# A nanobody against SecB

The target is the preprotein translocase subunit SecB from Eubacteriales.

Target sequence: MEQDKELYNEFIKTVELQDIVLGELEIRRAKAPLSGTLSFDLSPNFTLTERTEDRLTATAEFDLKVHEGNNEEVFTINAKFIIKYTFSKDVKVTEEIEERFLKTNVPVNSWPYGRELISSLTTRMGYPSLVIGTFKVF

Starting nanobody (both chains are numbered sequentially): QVQLQESGGGLVQPGGSLRLSCAASGSLTNDYILGWYRQVPGKERELVATITNGRWVQFADSARGRFTISRGNAKNTVYLQMNNLKPEDTAVYYCWSEVYLDGYVETWGQGTQVTVSS

Here is the predicted structure of the unmutated complex.
């Protein structure tokens, strides 16, 4: 409880964000652009893909689905970012620390990249720019 | 930076409709993301719907097909039309906005109570 929070804080003090790169991008377009209002669903997903004694790699997936008012699909964008971190070999990363990191730091670090990419891609596809909100932790 | 004031909440029977309004006190530019969240006592605040300057809308699964969100044309107003209301829609509904100025700025309204009960 207090020890778990203290252990997480000790881990985080040693963490360095090394790189964020776009690993995969898929765009599927079912319809030509339509005038008027479009609906979207954003399904973010954050997973650990590799962990060693001093390195952690996560994947941030942004799955965007756009449809018109009767749920007809217009297009989709699926983007996966690879996020690489280092941390001290002196810190043991437990399952609890890993889960908390994936729910907090990984989304916070990667969200701006997904937000920017969705904005630029929707513009290039001929739509008004779609700007999603910032990542919320309630 | 704007201030938000909700109106239109109240008591309604299951299956009924309500229209929530949110008035912004300042100028809204195309950069604003506007929307509605709701909160049931003892639970976390949850997204209901958002709308952007490009007329993009987003709905929570629970709202899809029953709720619509719109922005007044030349007005600084956001509407949430809620149809086919259910007891589980009972909550305090908050108007919300977000914009990037010198950093991201969130603004919340005071909330308006929606109660769905027979």
């Amino acid at each position: 409880m207090e020890q778990d929070k203290e252990l997480y804080n000790e881990f985080i003090k040693t963490v360095e964000l090394q790189d964020i790169v776009l690993g995969e991008l898929e765009i599927r377009r079912a319809k030509a652009p339509l005038s008027g209002t479009l609906s979207f669903d954003l399904s973010p997903n954050f997973t650990l893909t590799e962990r060693t004694e001093d390195r952690l790699t996560a994947t941030a997936e942004f799955d965007l689905k756009v449809h018109e008012g009767n749920n007809e699909e217009v297009f989709t964008i699926n983007a996966k970012f690879i996020i690489k971190y280092t941390f001290s070999k002196d810190v043991k990363v437990t399952e609890e620390i890993e889960e908390r990191f994936l729910k907090t730091n990984v989304p916070v670090n990667s969200w701006p990249y997904g937000r920017e990419l969705i904005s630029s891609l929707t513009t290039r596809m001929g739509y008004p720019s779609l700007v999603i909100g910032t990542f919320k932790v309630f | 930076q704007v201030q938000l004031q909700e109106s239109g909440g109240g008591l309604v029977q299951p299956g009924g409709s309500l229209r929530l309004s949110c008035a912004a006190s300042g100028s809204l530019t195309n950069d604003y993301i506007l929307g509605w969240y709701r909160q049931v006592p003892g639970k976390e605040r949850e997204l209901v719907a958002t709308i952007t300057n490009g007329r993009w809308v987003q709905f929570a699964d629970s709202a899809r097909g029953r709720f619509t969100i719109s922005r007044g044309n030349a007005k600084n107003t956001v509407y949430l039309q809620m149809n086919n209301l259910k007891p589980e829609d009972t909550a305090v509904y908050y108007c919300w906005s977000e914009v990037y100025l010198d950093g991201y700025v969130e603004t919340w309204g005071q909330g308006t109570q929606v109660t769905v009960s027979s």

All structures and binding effects here are computed, not measured, and may be mistaken.

## CDR1 and CDR2

Design 1 changes the binder's isoleucine 33 and valine 57 to leucine. Ile33 rests on target Val131, while Val57 lies against target Thr37 and Ser39 and forms backbone hydrogen bonds with Leu38 and Phe40. Adding these changes is expected to make binding tighter, and this design becomes the incumbent, the best so far and the basis for further changes.

Leu57 keeps the strand-like pairing, and Leu33 also reaches target Ile132, although binder Glu98 loses its salt bridge to target Arg115. Wider hydrophobic contact may explain the gain, but neither change is tested alone.

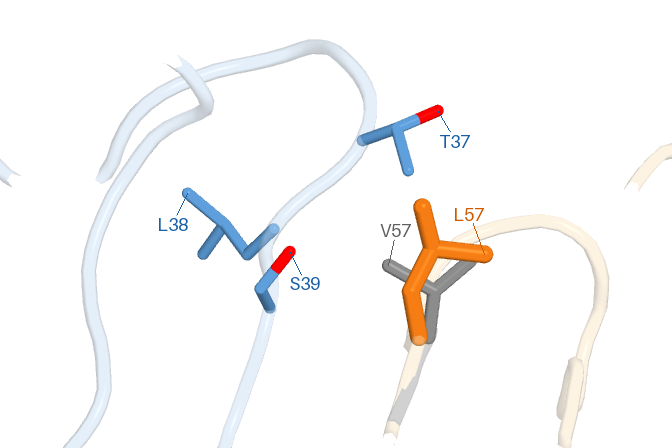
Valine 57 to leucine beside target Thr37, Leu38 and Ser39, with the old side chain gray, the new one orange and target residues blue. Throughout, dashed lines are the polar contacts of just the one model drawn; the text counts only contacts that most of the models share.

Design 2 changes glycine 54 to glutamate, arginine 55 to glycine and tryptophan 56 to tyrosine. Gly54 grazes target Thr37. Arg55 hydrogen-bonds to the target backbone at Leu34, Gly36 and Leu38, and touches Ser35 and Pro128. Trp56 fills a hydrophobic pocket of target Leu38, Phe40, Val66, Phe75, Tyr127 and Leu130, and hydrogen-bonds to the Pro128 backbone. In the modelled complex, this combination enhances affinity, and it takes over as incumbent.

Tyr56 keeps that hydrogen bond and most of the pocket, giving up Phe75 and Tyr127. It and Glu54 now lean on target Pro128, while Gly55 makes little contact. The lost contacts do not explain a gain; perhaps a flexible glycine lets the turn seat the smaller ring more comfortably.

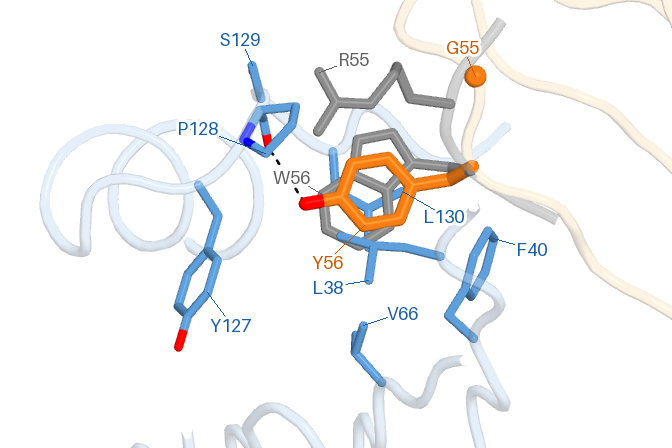
Tryptophan 56 to tyrosine and arginine 55 to glycine, with target Leu38, Phe40, Val66, Pro128 and Leu130.

Design 3 changes tyrosine 56, in the pocket, to threonine, and tyrosine 104, which lies against target Arg115 and Thr134, to phenylalanine. In the prediction, the pair appears to compromise binding severely, and the incumbent stays.

No reliable binding arrangement emerges, so there are no contacts to read. Threonine is probably too short and polar to fill the pocket, though the second change may contribute.

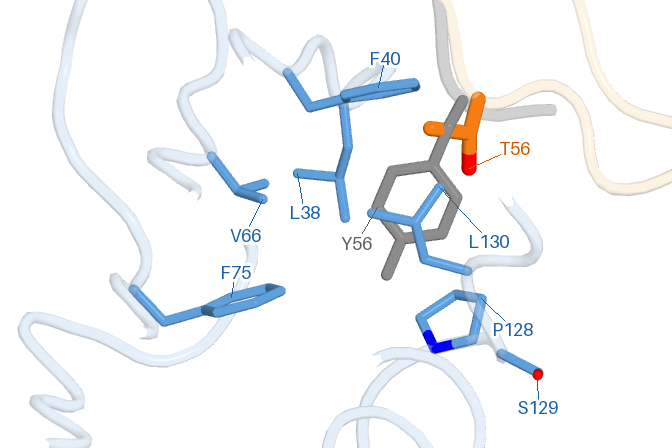
Tyrosine 56 to threonine, laid onto the earlier design's pose, among target Leu38, Phe40, Val66 and Leu130.

Design 4 changes leucine 28 to isoleucine, leucine 33 to isoleucine and tyrosine 56 to tryptophan. Leu28 has no lasting target contact, Leu33 touches target Ile132, and Tyr56 occupies the pocket. This variant is predicted to bind less avidly than the incumbent and is dropped.

Ile28 stays off the interface, and Ile33 only skims target residues 131 to 133. Trp56 regains target Phe75 and Tyr127, but binder Asp61 now sits near target Asp41. Looser packing at 33 and repulsion between these acids could both lower the predicted affinity.

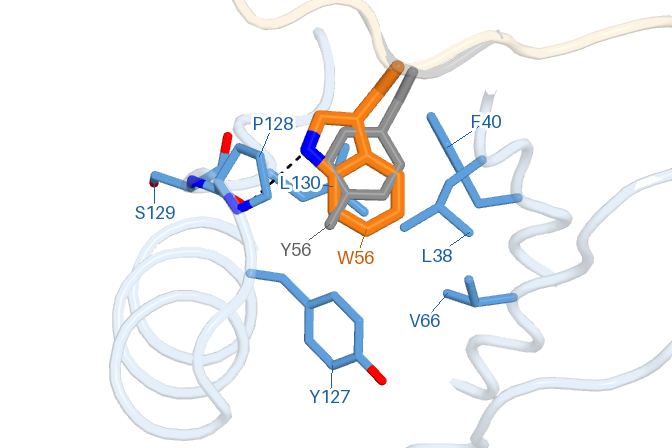
Tyrosine 56 to tryptophan, with target Leu38, Phe40, Val66, Tyr127 and Leu130.

## The target's Lys136 and Phe138

Design 5 changes tyrosine 32 to asparagine, tryptophan 96 to tyrosine and valine 99 to isoleucine. Of the old residues, only Trp96 steadily touches the target, at Lys136. Relative to the incumbent, the result is predicted to be a roughly equivalent binder, and it is not carried forward.

Tyr96 keeps that contact and adds a hydrogen bond to the lysine. Binder Glu106 trades its Lys136 salt bridge for a hydrogen bond to target Thr134, and Glu54 leaves target Pro128. The gains and losses may simply cancel.

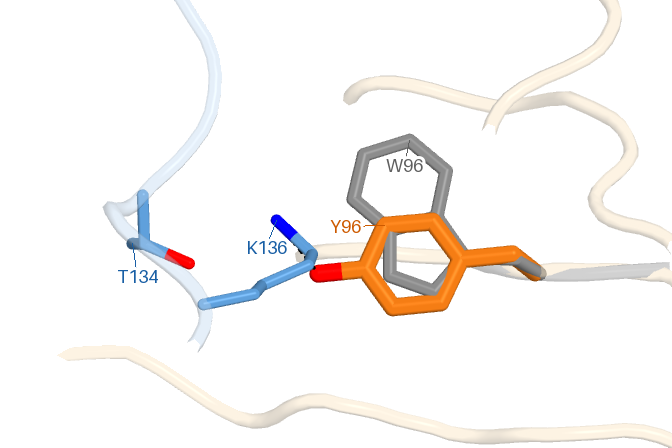
Tryptophan 96 to tyrosine beside target Thr134 and Lys136.

Design 6 changes tyrosine 56, in the pocket, to tryptophan, and glutamine 58, which rests on target Phe40, to lysine. Adding both is expected to make binding much weaker, so the incumbent stands.

Lys58 still touches Phe40, and Trp56 reaches more of the pocket, including target Thr122. Farther away, however, binder Tyr37 and Arg45 lose target Phe138, and Trp96 loses Lys136. The altered CDR2 may tilt the nanobody away from that end of the site.

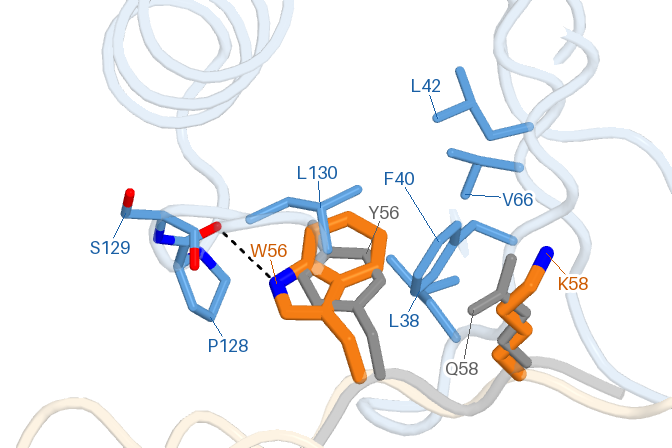
Tyrosine 56 to tryptophan and glutamine 58 to lysine, with target Leu38, Phe40, Leu42 and Leu130.

## The target strand around Ser39

Design 7 changes leucine 33 to phenylalanine and leucine 57 to proline. Leu33 contacts target Ile132; Leu57 covers target Thr37 and Ser39 and pairs with the Leu38 and Phe40 backbone. The modelled changes sharply reduce affinity and are discarded.

The complex cannot be placed with confidence. Proline lacks a backbone amide hydrogen and fits poorly within a strand, so broken pairing is a plausible cause, though the bulkier residue 33 may also matter.

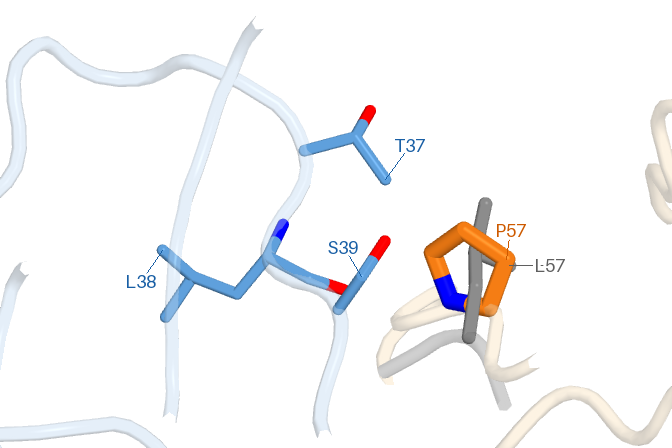
Leucine 57 to proline, laid onto the earlier design's pose, beside target Thr37, Leu38 and Ser39.

Design 8 changes leucine 57 to isoleucine, phenylalanine 59 to leucine and tyrosine 104 to phenylalanine. Leu57 lies along the target strand, Phe59 brushes target Asp41, and Tyr104 meets target Arg115 and Thr134. Together these appear to compromise predicted binding, and the incumbent remains.

Ile57 preserves the backbone pairing but loses Ser39, Leu59 has no steady target contact, and Phe104 keeps tyrosine's partners. Thinner coverage of the strand may account for the decline.

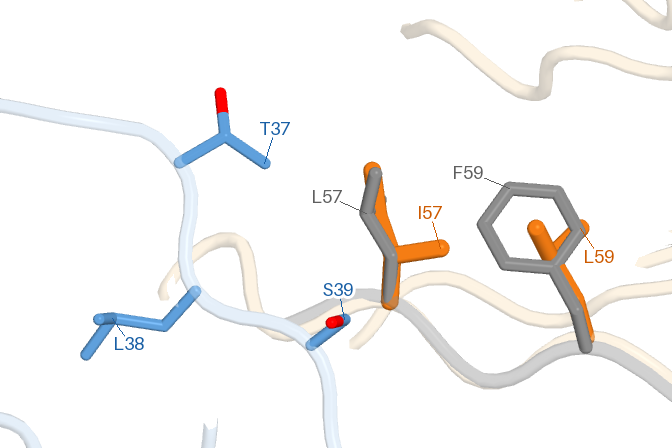
Leucine 57 to isoleucine and phenylalanine 59 to leucine, with target Thr37, Leu38 and Ser39.

Design 9 changes leucine 33 to glycine, tyrosine 56 to tryptophan and leucine 57 to phenylalanine. The old residues contact the target's Ile132, pocket and strand, respectively. The variant is predicted to bind far less avidly than the incumbent and is set aside.

Phe57 keeps leucine's contacts and Trp56 adds target Tyr127, but Gly33 has no side chain to offer, and binder Tyr32 now touches target Val131. Binder Glu54 leaves target Pro128, and Asp61 again approaches target Asp41. The missing hydrophobic side chain and the like charges are plausible culprits.

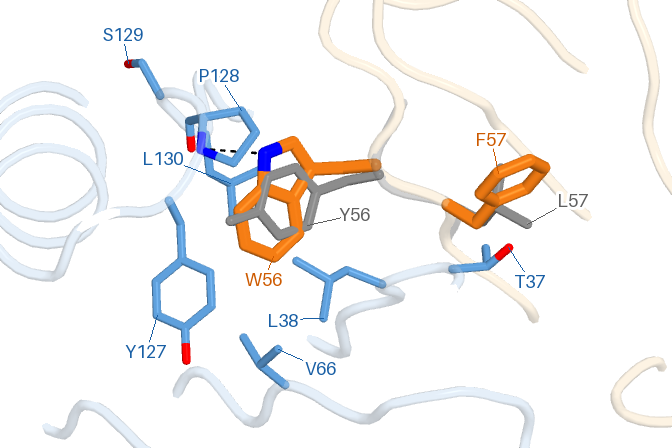
Tyrosine 56 to tryptophan and leucine 57 to phenylalanine, with target Thr37, Leu38, Val66, Tyr127 and Leu130.

## The loops facing target residues 128 to 136

Design 10 changes tyrosine 32 to asparagine, tyrosine 100 to aspartate and tyrosine 104 to isoleucine. Only Tyr104 holds steady target contacts, with Arg115 and Thr134. Relative to the incumbent, these changes make a better predicted binder, which becomes the new incumbent.

Ile104 keeps only Thr134, and Asn32 and Asp100 remain clear of the target. The contacts do not explain the improvement, which could reflect loop shape or charge and cannot be assigned to one change.

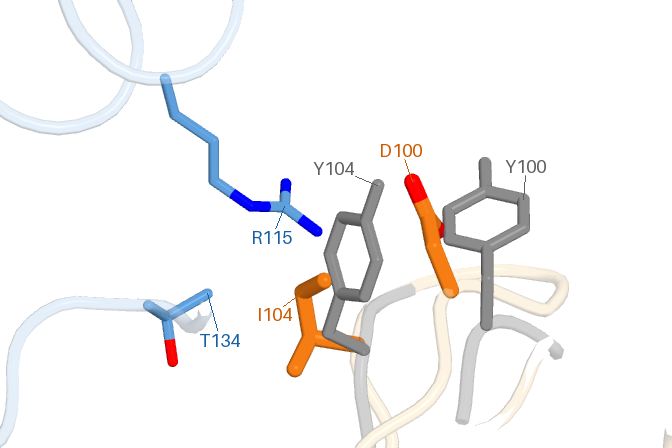
Tyrosine 104 to isoleucine and tyrosine 100 to aspartate, with target Arg115 and Thr134.

Design 11 changes tyrosine 56, in the pocket, to arginine, and phenylalanine 59, at the edge of target Asp41, to leucine. Adding them is expected to make binding far weaker, and neither is kept.

The prediction settles on no dependable complex. Burying a charge among hydrophobic side chains is costly, which makes Arg56 the likelier cause, although Leu59 also features in design 8, itself predicted to be weaker.

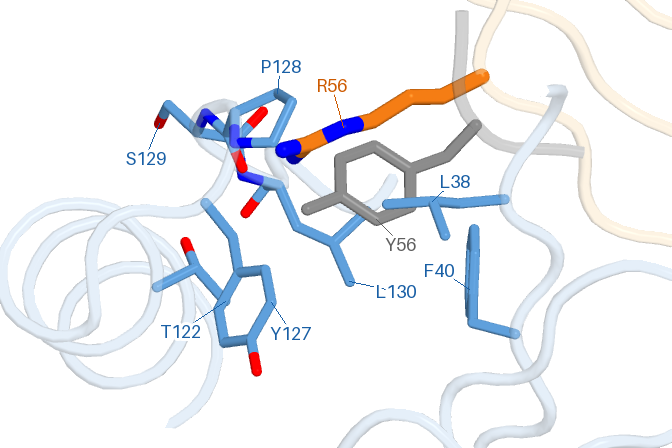
Tyrosine 56 to arginine, laid onto the earlier design's pose, among target Leu38, Phe40, Tyr127 and Leu130.

Design 12 changes the pocket's tyrosine 56 to tryptophan, and valine 105, which has no steady target contact, to threonine. In the computed complex, the pair strongly reduces affinity, leaving the incumbent in place.

Trp56 again reaches target Phe75 and Tyr127, and binder Glu44 picks up target Phe138. Yet binder Leu33 loses target Val131 and Ile132, and Glu98 loses Gly133. The larger ring may lift the binder off this loop, though Thr105 could instead disturb CDR3.

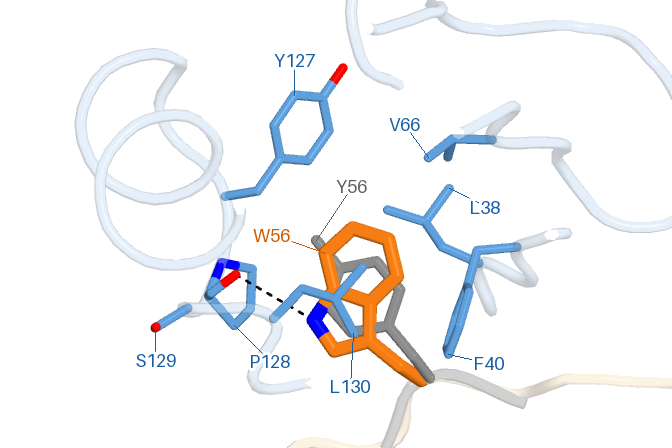
Tyrosine 56 to tryptophan among target Leu38, Phe40, Val66, Tyr127 and Leu130.

Design 13 changes leucine 33 to phenylalanine and glycine 55 to valine. Leu33 covers target Val131 and Ile132, while Gly55 lightly touches target Thr37 and Leu38. These appear to compromise modelled binding heavily and are not retained.

Phe33 holds only Val131. Val55 gains a backbone bond to Leu38 and contact with target Pro128, and binder Asn53 and Tyr56 engage target Ser129. Meanwhile, binder Glu54 loses Pro128 and Leu57 loses target Ser39. The turn seems to rearrange, and its new contacts may not repay the lost packing.

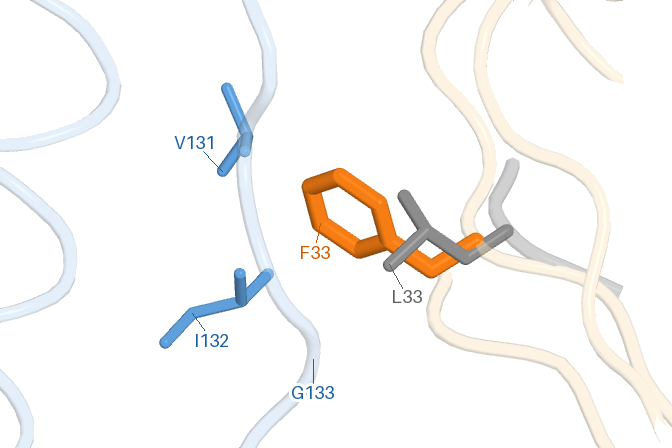
Leucine 33 to phenylalanine beside target Val131, Ile132 and Gly133.

Design 14 changes phenylalanine 59 to leucine and glutamate 106 to histidine. Phe59 grazes target Asp41, and Glu106 forms a salt bridge with target Lys136. This variant is predicted to bind much less avidly, so the incumbent holds.

Leu59 still skims Asp41. His106 hydrogen-bonds to target Thr134 in place of the salt bridge, and binder Leu33 loses target Val131 and Ile132. Design 5 gives up the same bridge at no net predicted cost, so the lost charge pair may be only part of the explanation.

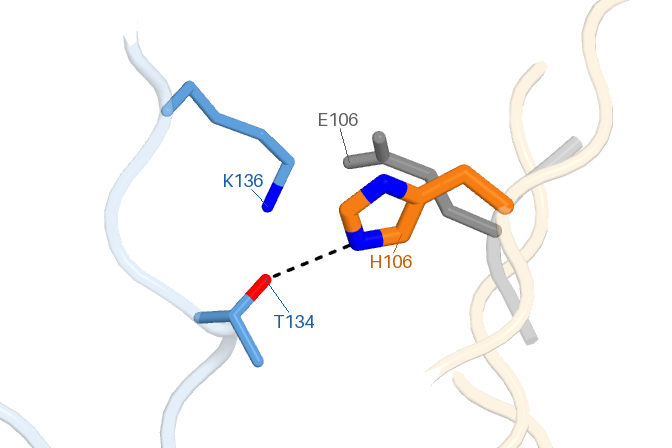
Glutamate 106 to histidine beside target Thr134 and Lys136.

Design 15 changes leucine 57 to isoleucine, glutamate 98 to arginine and isoleucine 104 to leucine. Leu57 pairs with the target strand, and Ile104 touches target Thr134. Glu98 lies against target Gly133, hydrogen-bonds to Thr134's backbone and side chain, and forms a salt bridge with Lys136. Relative to the incumbent, this is predicted to be a far poorer binder, and it is dropped.

No trustworthy bound structure results. Arg98 would put a positive charge beside Lys136 and remove glutamate's hydrogen-bond acceptors, making it the leading suspect among the changes.

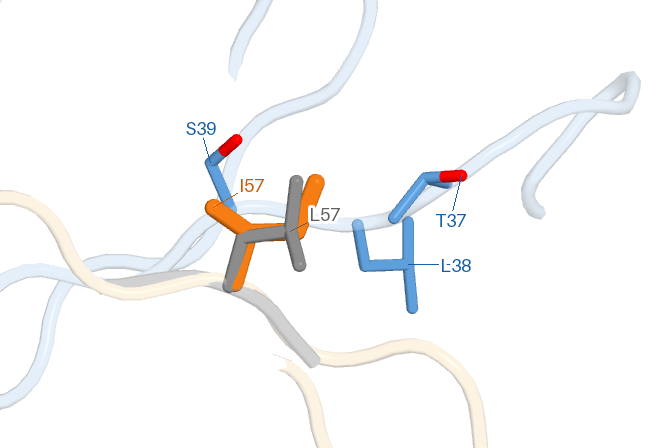
Leucine 57 to isoleucine beside target Thr37, Leu38 and Ser39.

## The whole interface

The best overall is design 10, which is predicted to bind far better than the starting nanobody and has a confidently modelled interface. It carries Asn32, Leu33, Glu54, Gly55, Tyr56, Leu57, Asp100 and Ile104.

Final sequence: QVQLQESGGGLVQPGGSLRLSCAASGSLTNDNLLGWYRQVPGKERELVATITNEGYLQFADSARGRFTISRGNAKNTVYLQMNNLKPEDTAVYYCWSEVDLDGIVETWGQGTQVTVSS

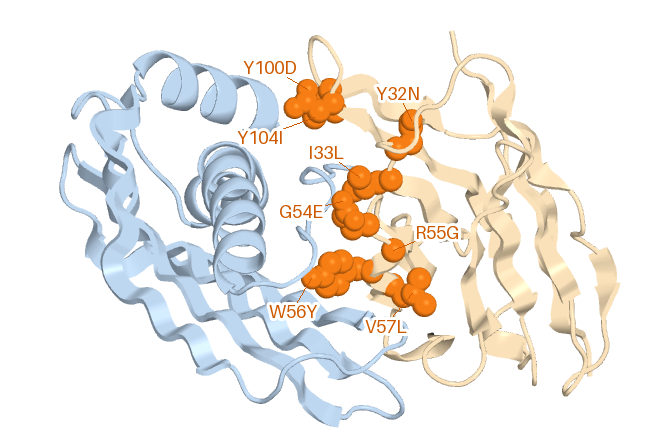
The whole final complex, with the target pale blue, the binder pale orange and side chains that differ from the start as orange spheres.

Because changes always come in groups, single-position preferences are inferences. The predictions favor an aromatic residue at binder position 56, filling the target pocket of Leu38, Phe40, Val66 and Leu130 and hydrogen-bonding to the Pro128 backbone. With Glu54 and Gly55 in the turn, tyrosine is preferred: every return to tryptophan fares worse, even when it reaches more of the pocket. They also favor leucine at 57, paired with the target strand, and leucine at 33, against target Val131 and Ile132.

Around target Thr134 and Lys136, the favored binder offers acidic Glu98 and Glu106, with Trp96 and a compact Ile104 alongside. Its Tyr37, Arg45 and Trp108 hold target Phe138, and its Arg64 pairs with target Asp41.

The predictions argue against a small or charged residue at 56, proline at 57, glycine or phenylalanine at 33, and a positive charge facing target Lys136. Leucine at 59 appears only in designs predicted to be weaker. Above all, the predictions disfavor changes that add local contacts while loosening the rest of the interface.